# Fitting a nanobody to a CheY-like receiver domain

How do you cover a greasy patch with charges of both signs around its edge? That was the problem posed by this site on a CheY-like response regulator receiver protein from Sphaerotilaceae. Its helices presented leucines, a proline and a phenylalanine beside acidic residues and arginines. Burying nonpolar surface is generally favorable, but taking water away from a charge is costly unless a partner replaces it.

Target sequence: MSTARRQVLYIEDEPLNAELMQALFEQRPHLDLVIAVDGAQAFALGPTIRPVLLLVDLRLPDCLGSELLPLLRLRFGWRQVPAVAVTAEHGFGGGSGAFVEVWHKPLDLDHVLQRLDEWLPPD

Starting nanobody: QVQLVESGGGLVQPGRSLRLSCAASGYDISGLIAAWYRQAPGKQRELVASIDSDDITDYADSVKGRFTISRDNGKNTVYLQMNSLKPEDTAVYYCNVLRIGYWGQGTQVTVSS

Folding the sequences together gives this model.
Amino acid sequence: MSTARRQVLYIEDEPLNAELMQALFEQRPHLDLVIAVDGAQAFALGPTIRPVLLLVDLRLPDCLGSELLPLLRLRFGWRQVPAVAVTAEHGFGGGSGAFVEVWHKPLDLDHVLQRLDEWLPPD
Amino acid sequence: QVQLVESGGGLVQPGRSLRLSCAASGYDISGLIAAWYRQAPGKQRELVASIDSDDITDYADSVKGRFTISRDNGKNTVYLQMNSLKPEDTAVYYCNVLRIGYWGQGTQVTVSS
Repeated sequence: MSTARRQVLYIEDEPLNAELMQALFEQRPHLDLVIAVDGAQAFALGPTIRPVLLLVDLRLPDCLGSELLPLLRLRFGWRQVPAVAVTAEHGFGGGSGAFVEVWHKPLDLDHVLQRLDEWLPPD
Repeated sequence: QVQLVESGGGLVQPGRSLRLSCAASGYDISGLIAAWYRQAPGKQRELVASIDSDDITDYADSVKGRFTISRDNGKNTVYLQMNSLKPEDTAVYYCNVLRIGYWGQGTQVTVSS
């Protein structure tokens, strides 16, 4: 049977938000949540992970997530990896082709789990 | 007041070279993540090159081997050296520095016989 879980990279600086997402992923044991607290850490982690989904907070301490995403995709060959924008900003409408969806804070936990089940079902 | 000013664009023949500059004022961009983008008429803006805080560089496949991103921290400036220019490189080129979220106004590069 499979011994490796599929990885999801979540870039989020706020510890309470990270704890919430971790708790959600505990309900989906086939997924491994990898957390980077800023853009610099995402670059440092990138060589050691192969994520199948990116969850990117748009406001990070060292950069804007919308500007970080294309750099990560280029550096690590993640052009085919879907990305979700996570934001508290109501003005971000998700019109960018770079993100497949926008999740507004506070997160709708049922919606998040539904999307994980749809995009990343257990094997 | 923070500003990024791109310069060095122009009209050149295919096969020639240009060097673009992105000079920052009002903020020290030493060691920050910086990138060059371009946008041709009717197309989406695309990433061309980036340089990270450790000076590791990346390039889009369409420019790899022809373009070089670099920086001079003493001049607070990021550069894009563009060699072997092709007509498909015609675009407005923009510089971006991620930490501060600012973009320049762009500089036009036109490659035409």

All structures and binding outcomes here were computed, and none was measured in an experiment. Residues are numbered sequentially along each chain, without an antibody numbering scheme. A script chose the substitutions, and each variant was built on and compared with the best design so far, called the reference.

## Variant 1: I33L, D58A, N96R

In the starting nanobody, I33 in CDR1 rested against target F43. D58 in CDR2 touched target L74 and formed a salt bridge with R75, while N96 in CDR3 hydrogen-bonded to target E67.

The variant ranked higher and became the reference. L33 reached target L71 as well as F43, A58 kept only target L74, and R96 paired with target E67. That new salt bridge may have outweighed the lost one and the contacts shed by binder I56, L98 and W103, but no substitution was tested separately here.

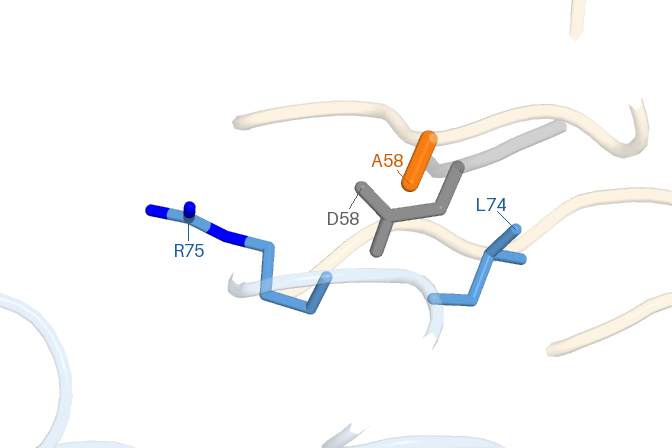
D58A beside target L74 and R75, with the old side chain in gray, the new one in orange and target residues in blue. Only one of the repeated predictions is pictured each time, with dashes for its possible hydrogen bonds; only those that persist from model to model count as bonds in the text.

## Variant 2: R99G

Binder R99 in CDR3 lay against target D62, and their backbones shared a hydrogen bond. With glycine there, predicted binding was reduced. The backbone bond survived but the packing disappeared, suggesting that the side chain contributed something of its own. Glycine may also have loosened the loop.

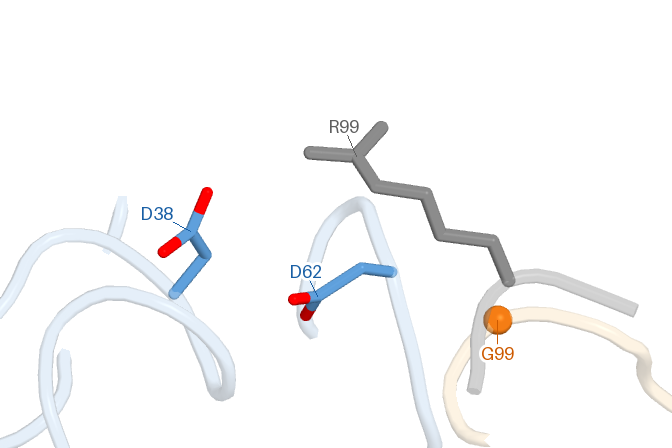
R99G with target D38 and D62.

## Variant 3: S50A, D52N

In CDR2, S50 grazed target L71 and L74, while D52 formed a salt bridge with target R75. This variant ranked far lower, and no reliable bound arrangement emerged. Asparagine resembles aspartate in shape but has no charge, so losing the ion pair was a plausible cause, although S50A could have contributed.

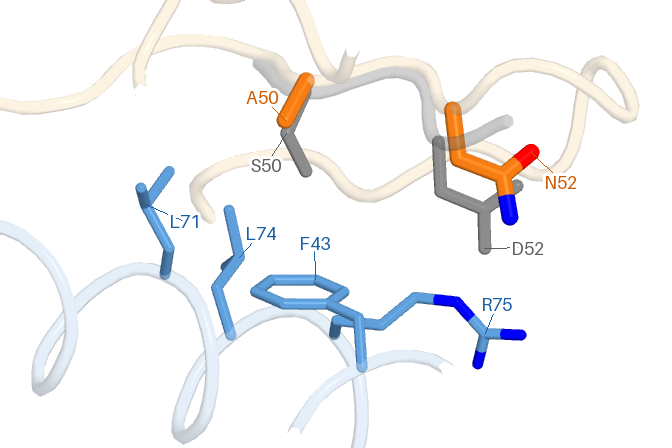
D52N and S50A, overlaid on the reference pose, with target F43, L71, L74 and R75.

## Variant 4: L33H, Y59L, R96E

Binder L33 sat against target F43 and L71, Y59 brushed target L74, and R96 paired with target E67. Predicted binding fell sharply, leaving the nanobody's placement uncertain. In the reference geometry, E96 would have faced another negative charge and H33 would have brought polar atoms to a nonpolar patch. Either could have been costly.

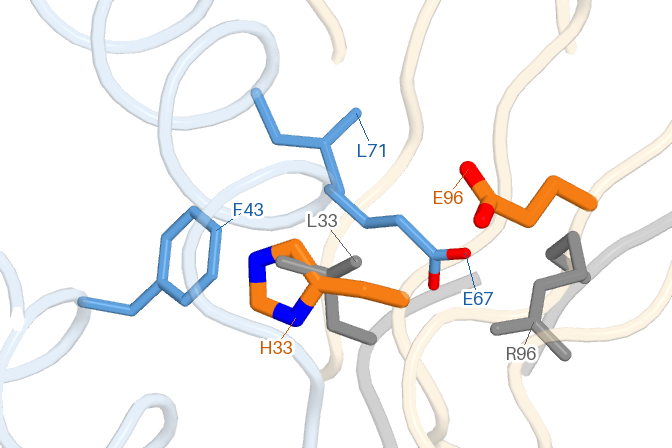
L33H and R96E near target F43, E67 and L71.

## Variant 5: L33Y, A35Y

Tyrosines replaced L33, which contacted target F43 and L71, and A35, which only just reached target L71. The pair was predicted to be severely damaging, and the complex could not be modelled with confidence. Crowding from the added bulk in CDR1 was a possible explanation, though this variant could not show which ring mattered.

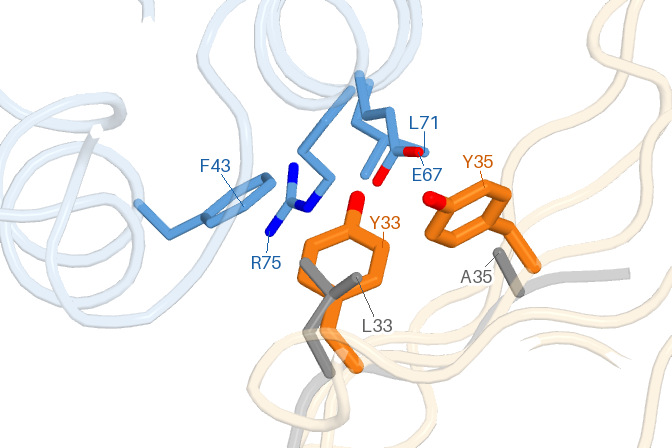
L33Y and A35Y with target F43, E67, L71 and R75.

## Variant 6: A58S

The methyl group of binder A58 rested on target L74. The serine variant was predicted to bind more weakly. S58 still touched that leucine, so the contacts did not explain the drop. A hydroxyl beside a nonpolar side chain may have carried a cost in this setting.

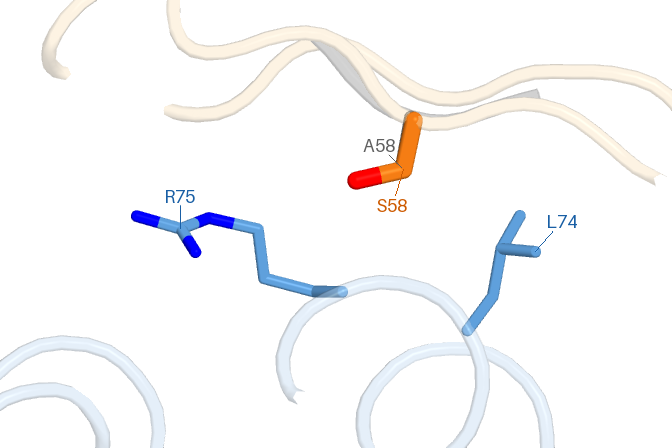
A58S beside target L74 and R75.

## Variant 7: D52W, I56W, A58L

Larger side chains replaced D52, which paired with target R75, I56, which leaned on the same arginine, and A58, which touched target L74. The result ranked far below the reference and gave no dependable pose. The substitutions removed a complementary charge and added considerable bulk to CDR2, and either might have disrupted the fit.

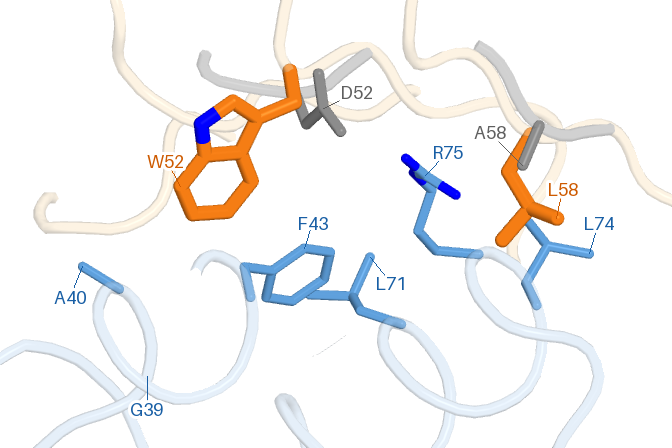
D52W and A58L, overlaid on the reference pose, with target G39, A40, F43, L71, L74 and R75.

## Variant 8: D52E, I56F

Both original residues engaged target R75, D52 through charge and I56 through packing. Predicted binding was greatly reduced. Yet E52 kept the salt bridge and lay against target F43 and R75, and F56 also met that arginine. The contacts offered no clear explanation, although accommodating larger side chains could have introduced strain.

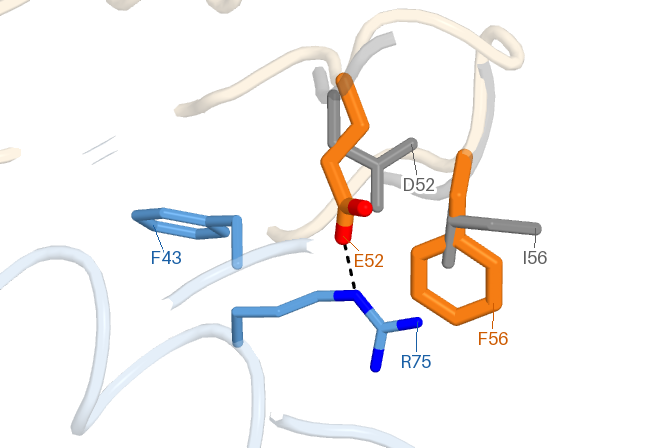
D52E and I56F with target F43 and R75.

## Variant 9: L98Q

Binder L98 in CDR3 nestled against target A40, D62 and C63. Glutamine ranked lower. It formed a hydrogen bond to target D62 but gave up the leucine's packing. A polar bond must compete with water, and this one probably did not repay the loss of close nonpolar contact.

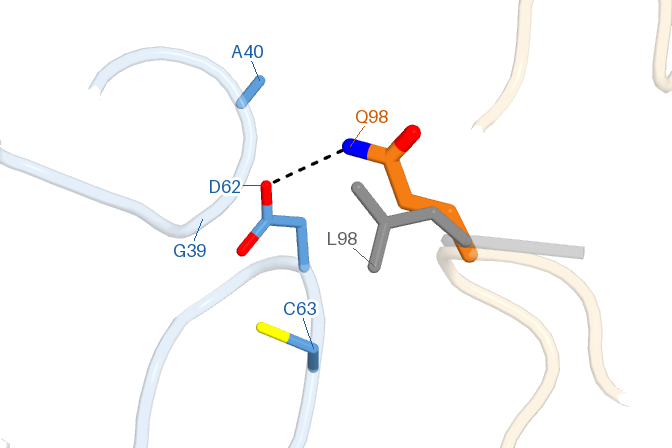
L98Q among target G39, A40, D62 and C63.

## Variant 10: A58S, R96N

Binder A58 touched target L74, and R96 formed the salt bridge with target E67. Changing both was predicted to be highly damaging, with no trustworthy complex to inspect. A58S alone had caused a smaller drop on the same reference, suggesting that the arginine mattered in this background.

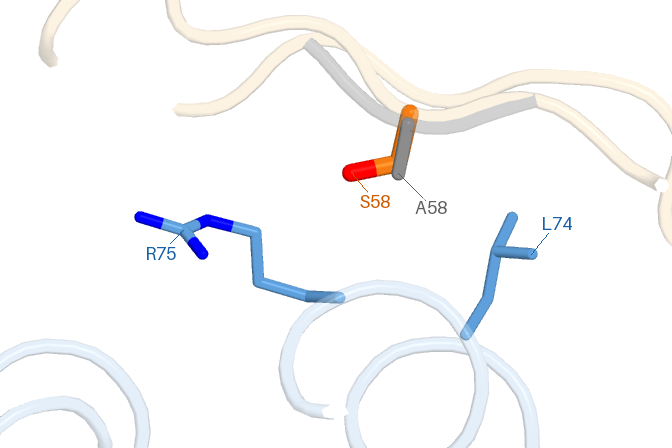
A58S next to target L74 and R75.

## Variant 11: L33F, S50V, R99N

These substitutions spanned all three CDRs. L33 contacted target F43 and L71, S50 skimmed target L71 and L74, and R99 met target D62 through packing and a backbone hydrogen bond.

The variant ranked much lower, and its binding geometry was unresolved. Extra bulk near target L71 or a shorter side chain at binder position 99 might have been responsible, but the effects could not be separated.

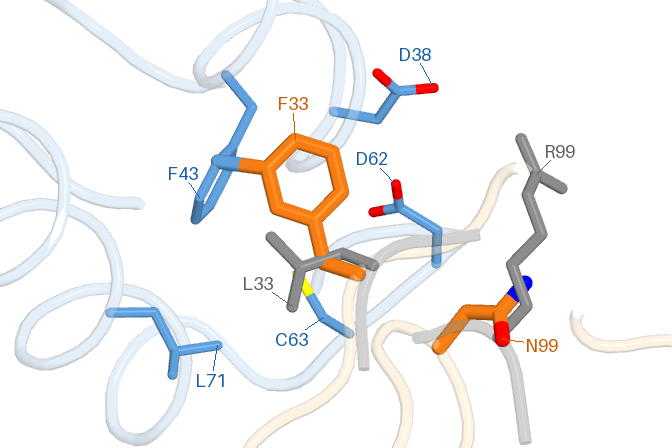
R99N and L33F with target D38, F43, D62, C63 and L71.

## Variant 12: I56H

Binder I56 lay alongside target R75. Histidine left predicted binding essentially unchanged, and the reference kept isoleucine. H56 packed against the same arginine, suggesting that this contact did not require a purely nonpolar side chain.

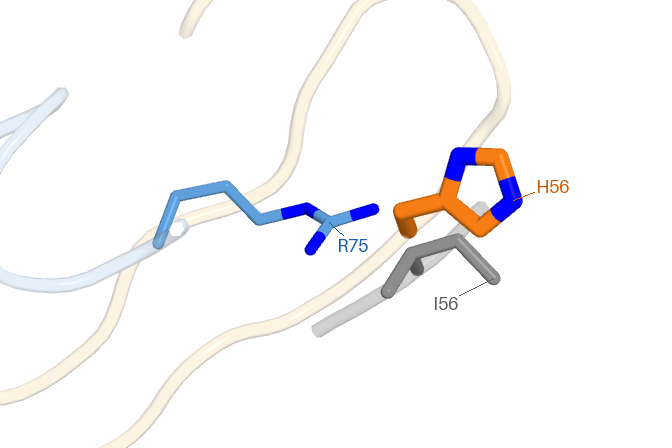
I56H beside target R75.

## Variant 13: L33I

This substitution restored the starting residue at position 33, where leucine had touched target F43 and L71. The variant was predicted to bind more tightly and became the reference.

I33 retained only the target F43 contact, and binder D52 now reached that ring too. Isoleucine branches closer to the backbone, which may have suited the local shape. The result also suggested that variant 1 had advanced despite I33L.

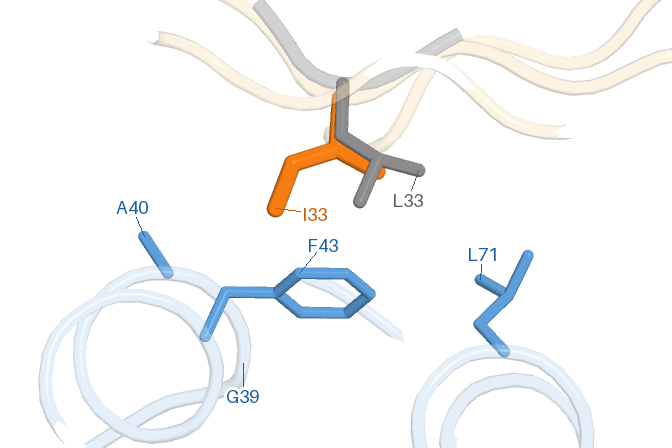
L33I with target G39, A40, F43 and L71.

## Variant 14: L32D, A58D, R96N

Binder L32 had no consistent target contact, A58 now touched target L74 and R75, and R96 paired with target E67. The combination ranked about level with the reference and was not carried forward.

D32 also lacked a steady partner, D58 regained its salt bridge to target R75, and N96 scarcely reached target E67. Binder I33 picked up target L71, and L98 picked up target E67 and L68. Meanwhile, D52 lost target F43 and R99 lost its backbone bond.

These gains and losses may have balanced. Still, this was simply the starting sequence plus L32D, and the contacts did not explain why it kept pace with an improved reference.

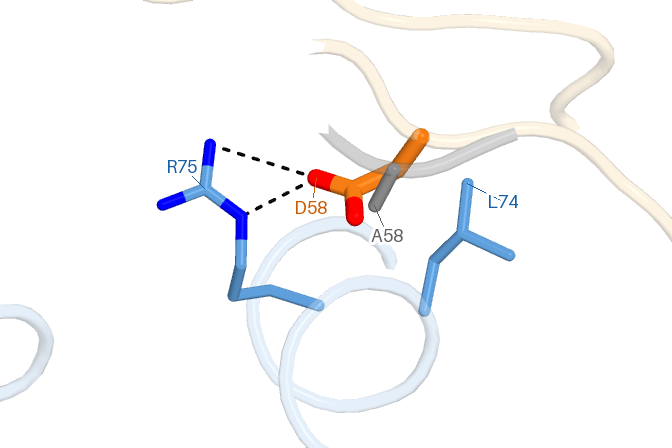
A58D beside target L74 and R75.

## Variant 15: D52N, Y59Q

Binder D52 touched target F43 and paired with R75, while Y59 made glancing contact with target L74. Predicted binding dropped steeply, and no convincing pose was found. As in variant 3, neutralizing position 52 accompanied a large loss. This strengthened the case for its charge, although D52N was never tested alone.

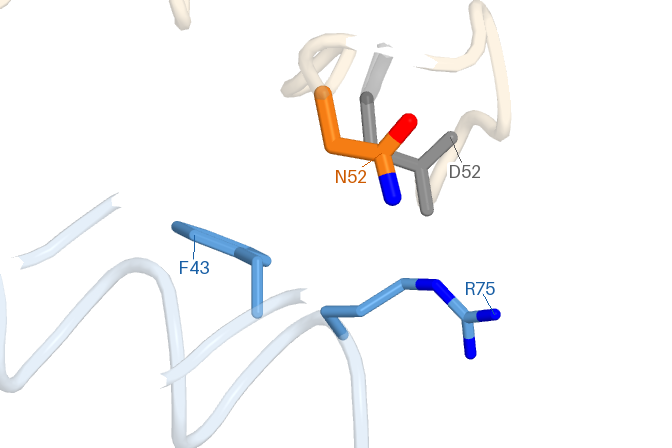
D52N with target F43 and R75.

## Variant 16: L98T, R99Q

In this reference, L98 rested on target C63. R99 formed a salt bridge with target D38, alongside its packing and backbone bond with target D62. The variant was predicted to bind more weakly.

T98 only brushed target D62, C63 and L71. Q99 stayed against target D62 but lost both the salt bridge and the backbone bond. Looser packing and missing polar interactions could each have contributed.

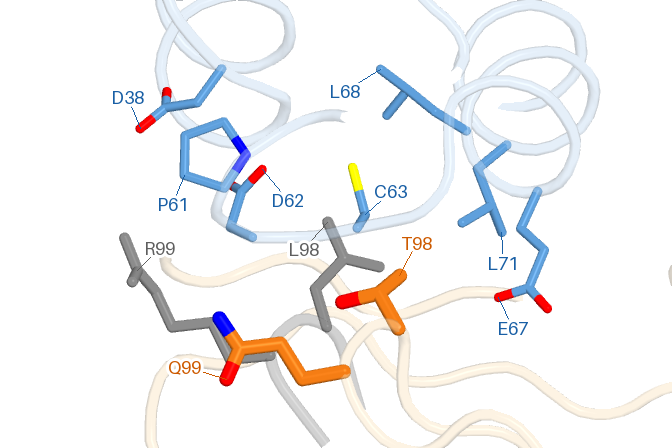
R99Q and L98T with target D38, P61, D62, C63, E67, L68 and L71.

## Variant 17: A35Y

Binder A35 had only a faint contact with target L71. Tyrosine was predicted to be tolerated, ranking about the same, so alanine stayed. Y35 lay against target E67 and L71 and hydrogen-bonded to the glutamate, but the added contacts brought no clear benefit. The loss in variant 5 therefore probably arose from L33Y or from combining the tyrosines.

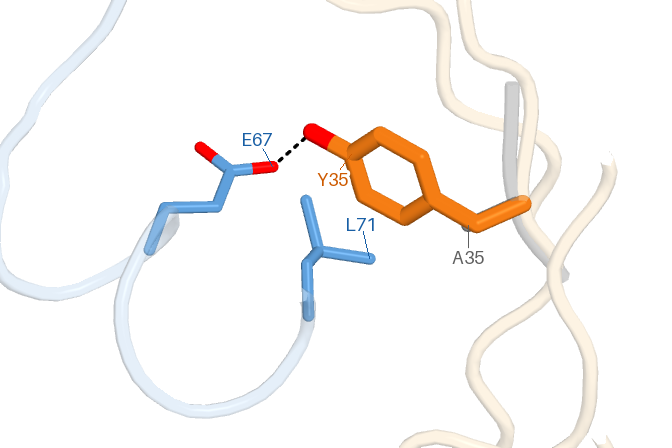
A35Y beside target E67 and L71.

## Variant 18: A58S, L98M

Binder A58 contacted target L74 and R75, and L98 contacted target C63. Predicted binding improved, and both substitutions entered the reference.

S58 touched only target L74, while M98 spread across target G39, D62 and C63. Flexible methionine may have followed this surface better than branched leucine. Since A58S had ranked lower alone, L98M was the likelier source of the gain, but it was never isolated and the background had changed.

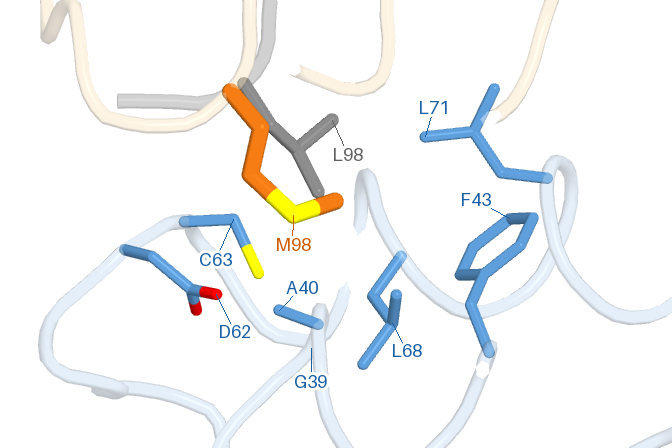
L98M among target G39, A40, F43, D62, C63, L68 and L71.

## The final design

Variant 18 was the best design overall and ranked far above the start, with a confidently predicted interface. Its net substitutions were D58S, N96R and L98M.

Final nanobody: QVQLVESGGGLVQPGRSLRLSCAASGYDISGLIAAWYRQAPGKQRELVASIDSDDITSYADSVKGRFTISRDNGKNTVYLQMNSLKPEDTAVYYCRVMRIGYWGQGTQVTVSS

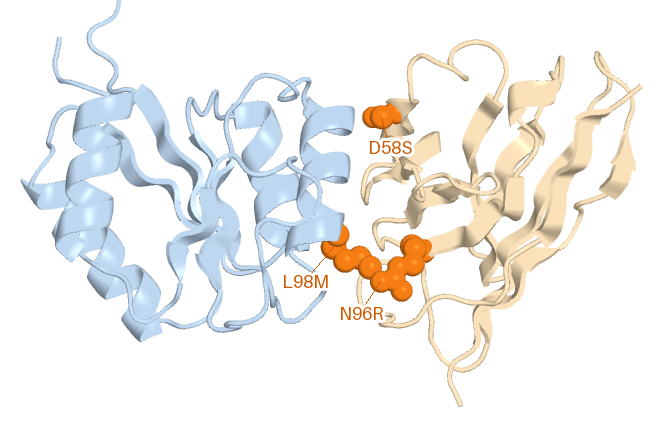
The final complex, with the target in pale blue, the binder in pale orange and side chains that differ from the start as orange spheres.

## What this target wants from a binder

The predictions favored moderately sized nonpolar side chains over the helical patch. Binder I33 covered target F43 and outranked leucine, while every combination with an aromatic ring at position 33 fared badly. Framework L47 covered target P70, L71 and L74, though it was never varied.

Around that patch, the favored design matched charges: binder D52 with target R75, binder R96 with target E67, and the untested binder D61 with target R79. Every variant replacing D52 ranked far lower, even with glutamate, although all carried other substitutions. The value of R96 depended on context, since asparagine was tolerated alongside D32, I33 and D58.

Near target D62 and C63, the predictions favored a long hydrophobic residue at binder position 98, methionine in the best design, followed by arginine at 99. There was more freedom elsewhere in the binder: position 56 accepted histidine, 35 accepted tyrosine, and 58 accommodated alanine, serine or aspartate depending on the other substitutions.

The changes to avoid, by these predictions, were replacing D52, enlarging several interface residues at once, making position 98 polar, shortening R99 and, more tentatively, placing an acid opposite target E67.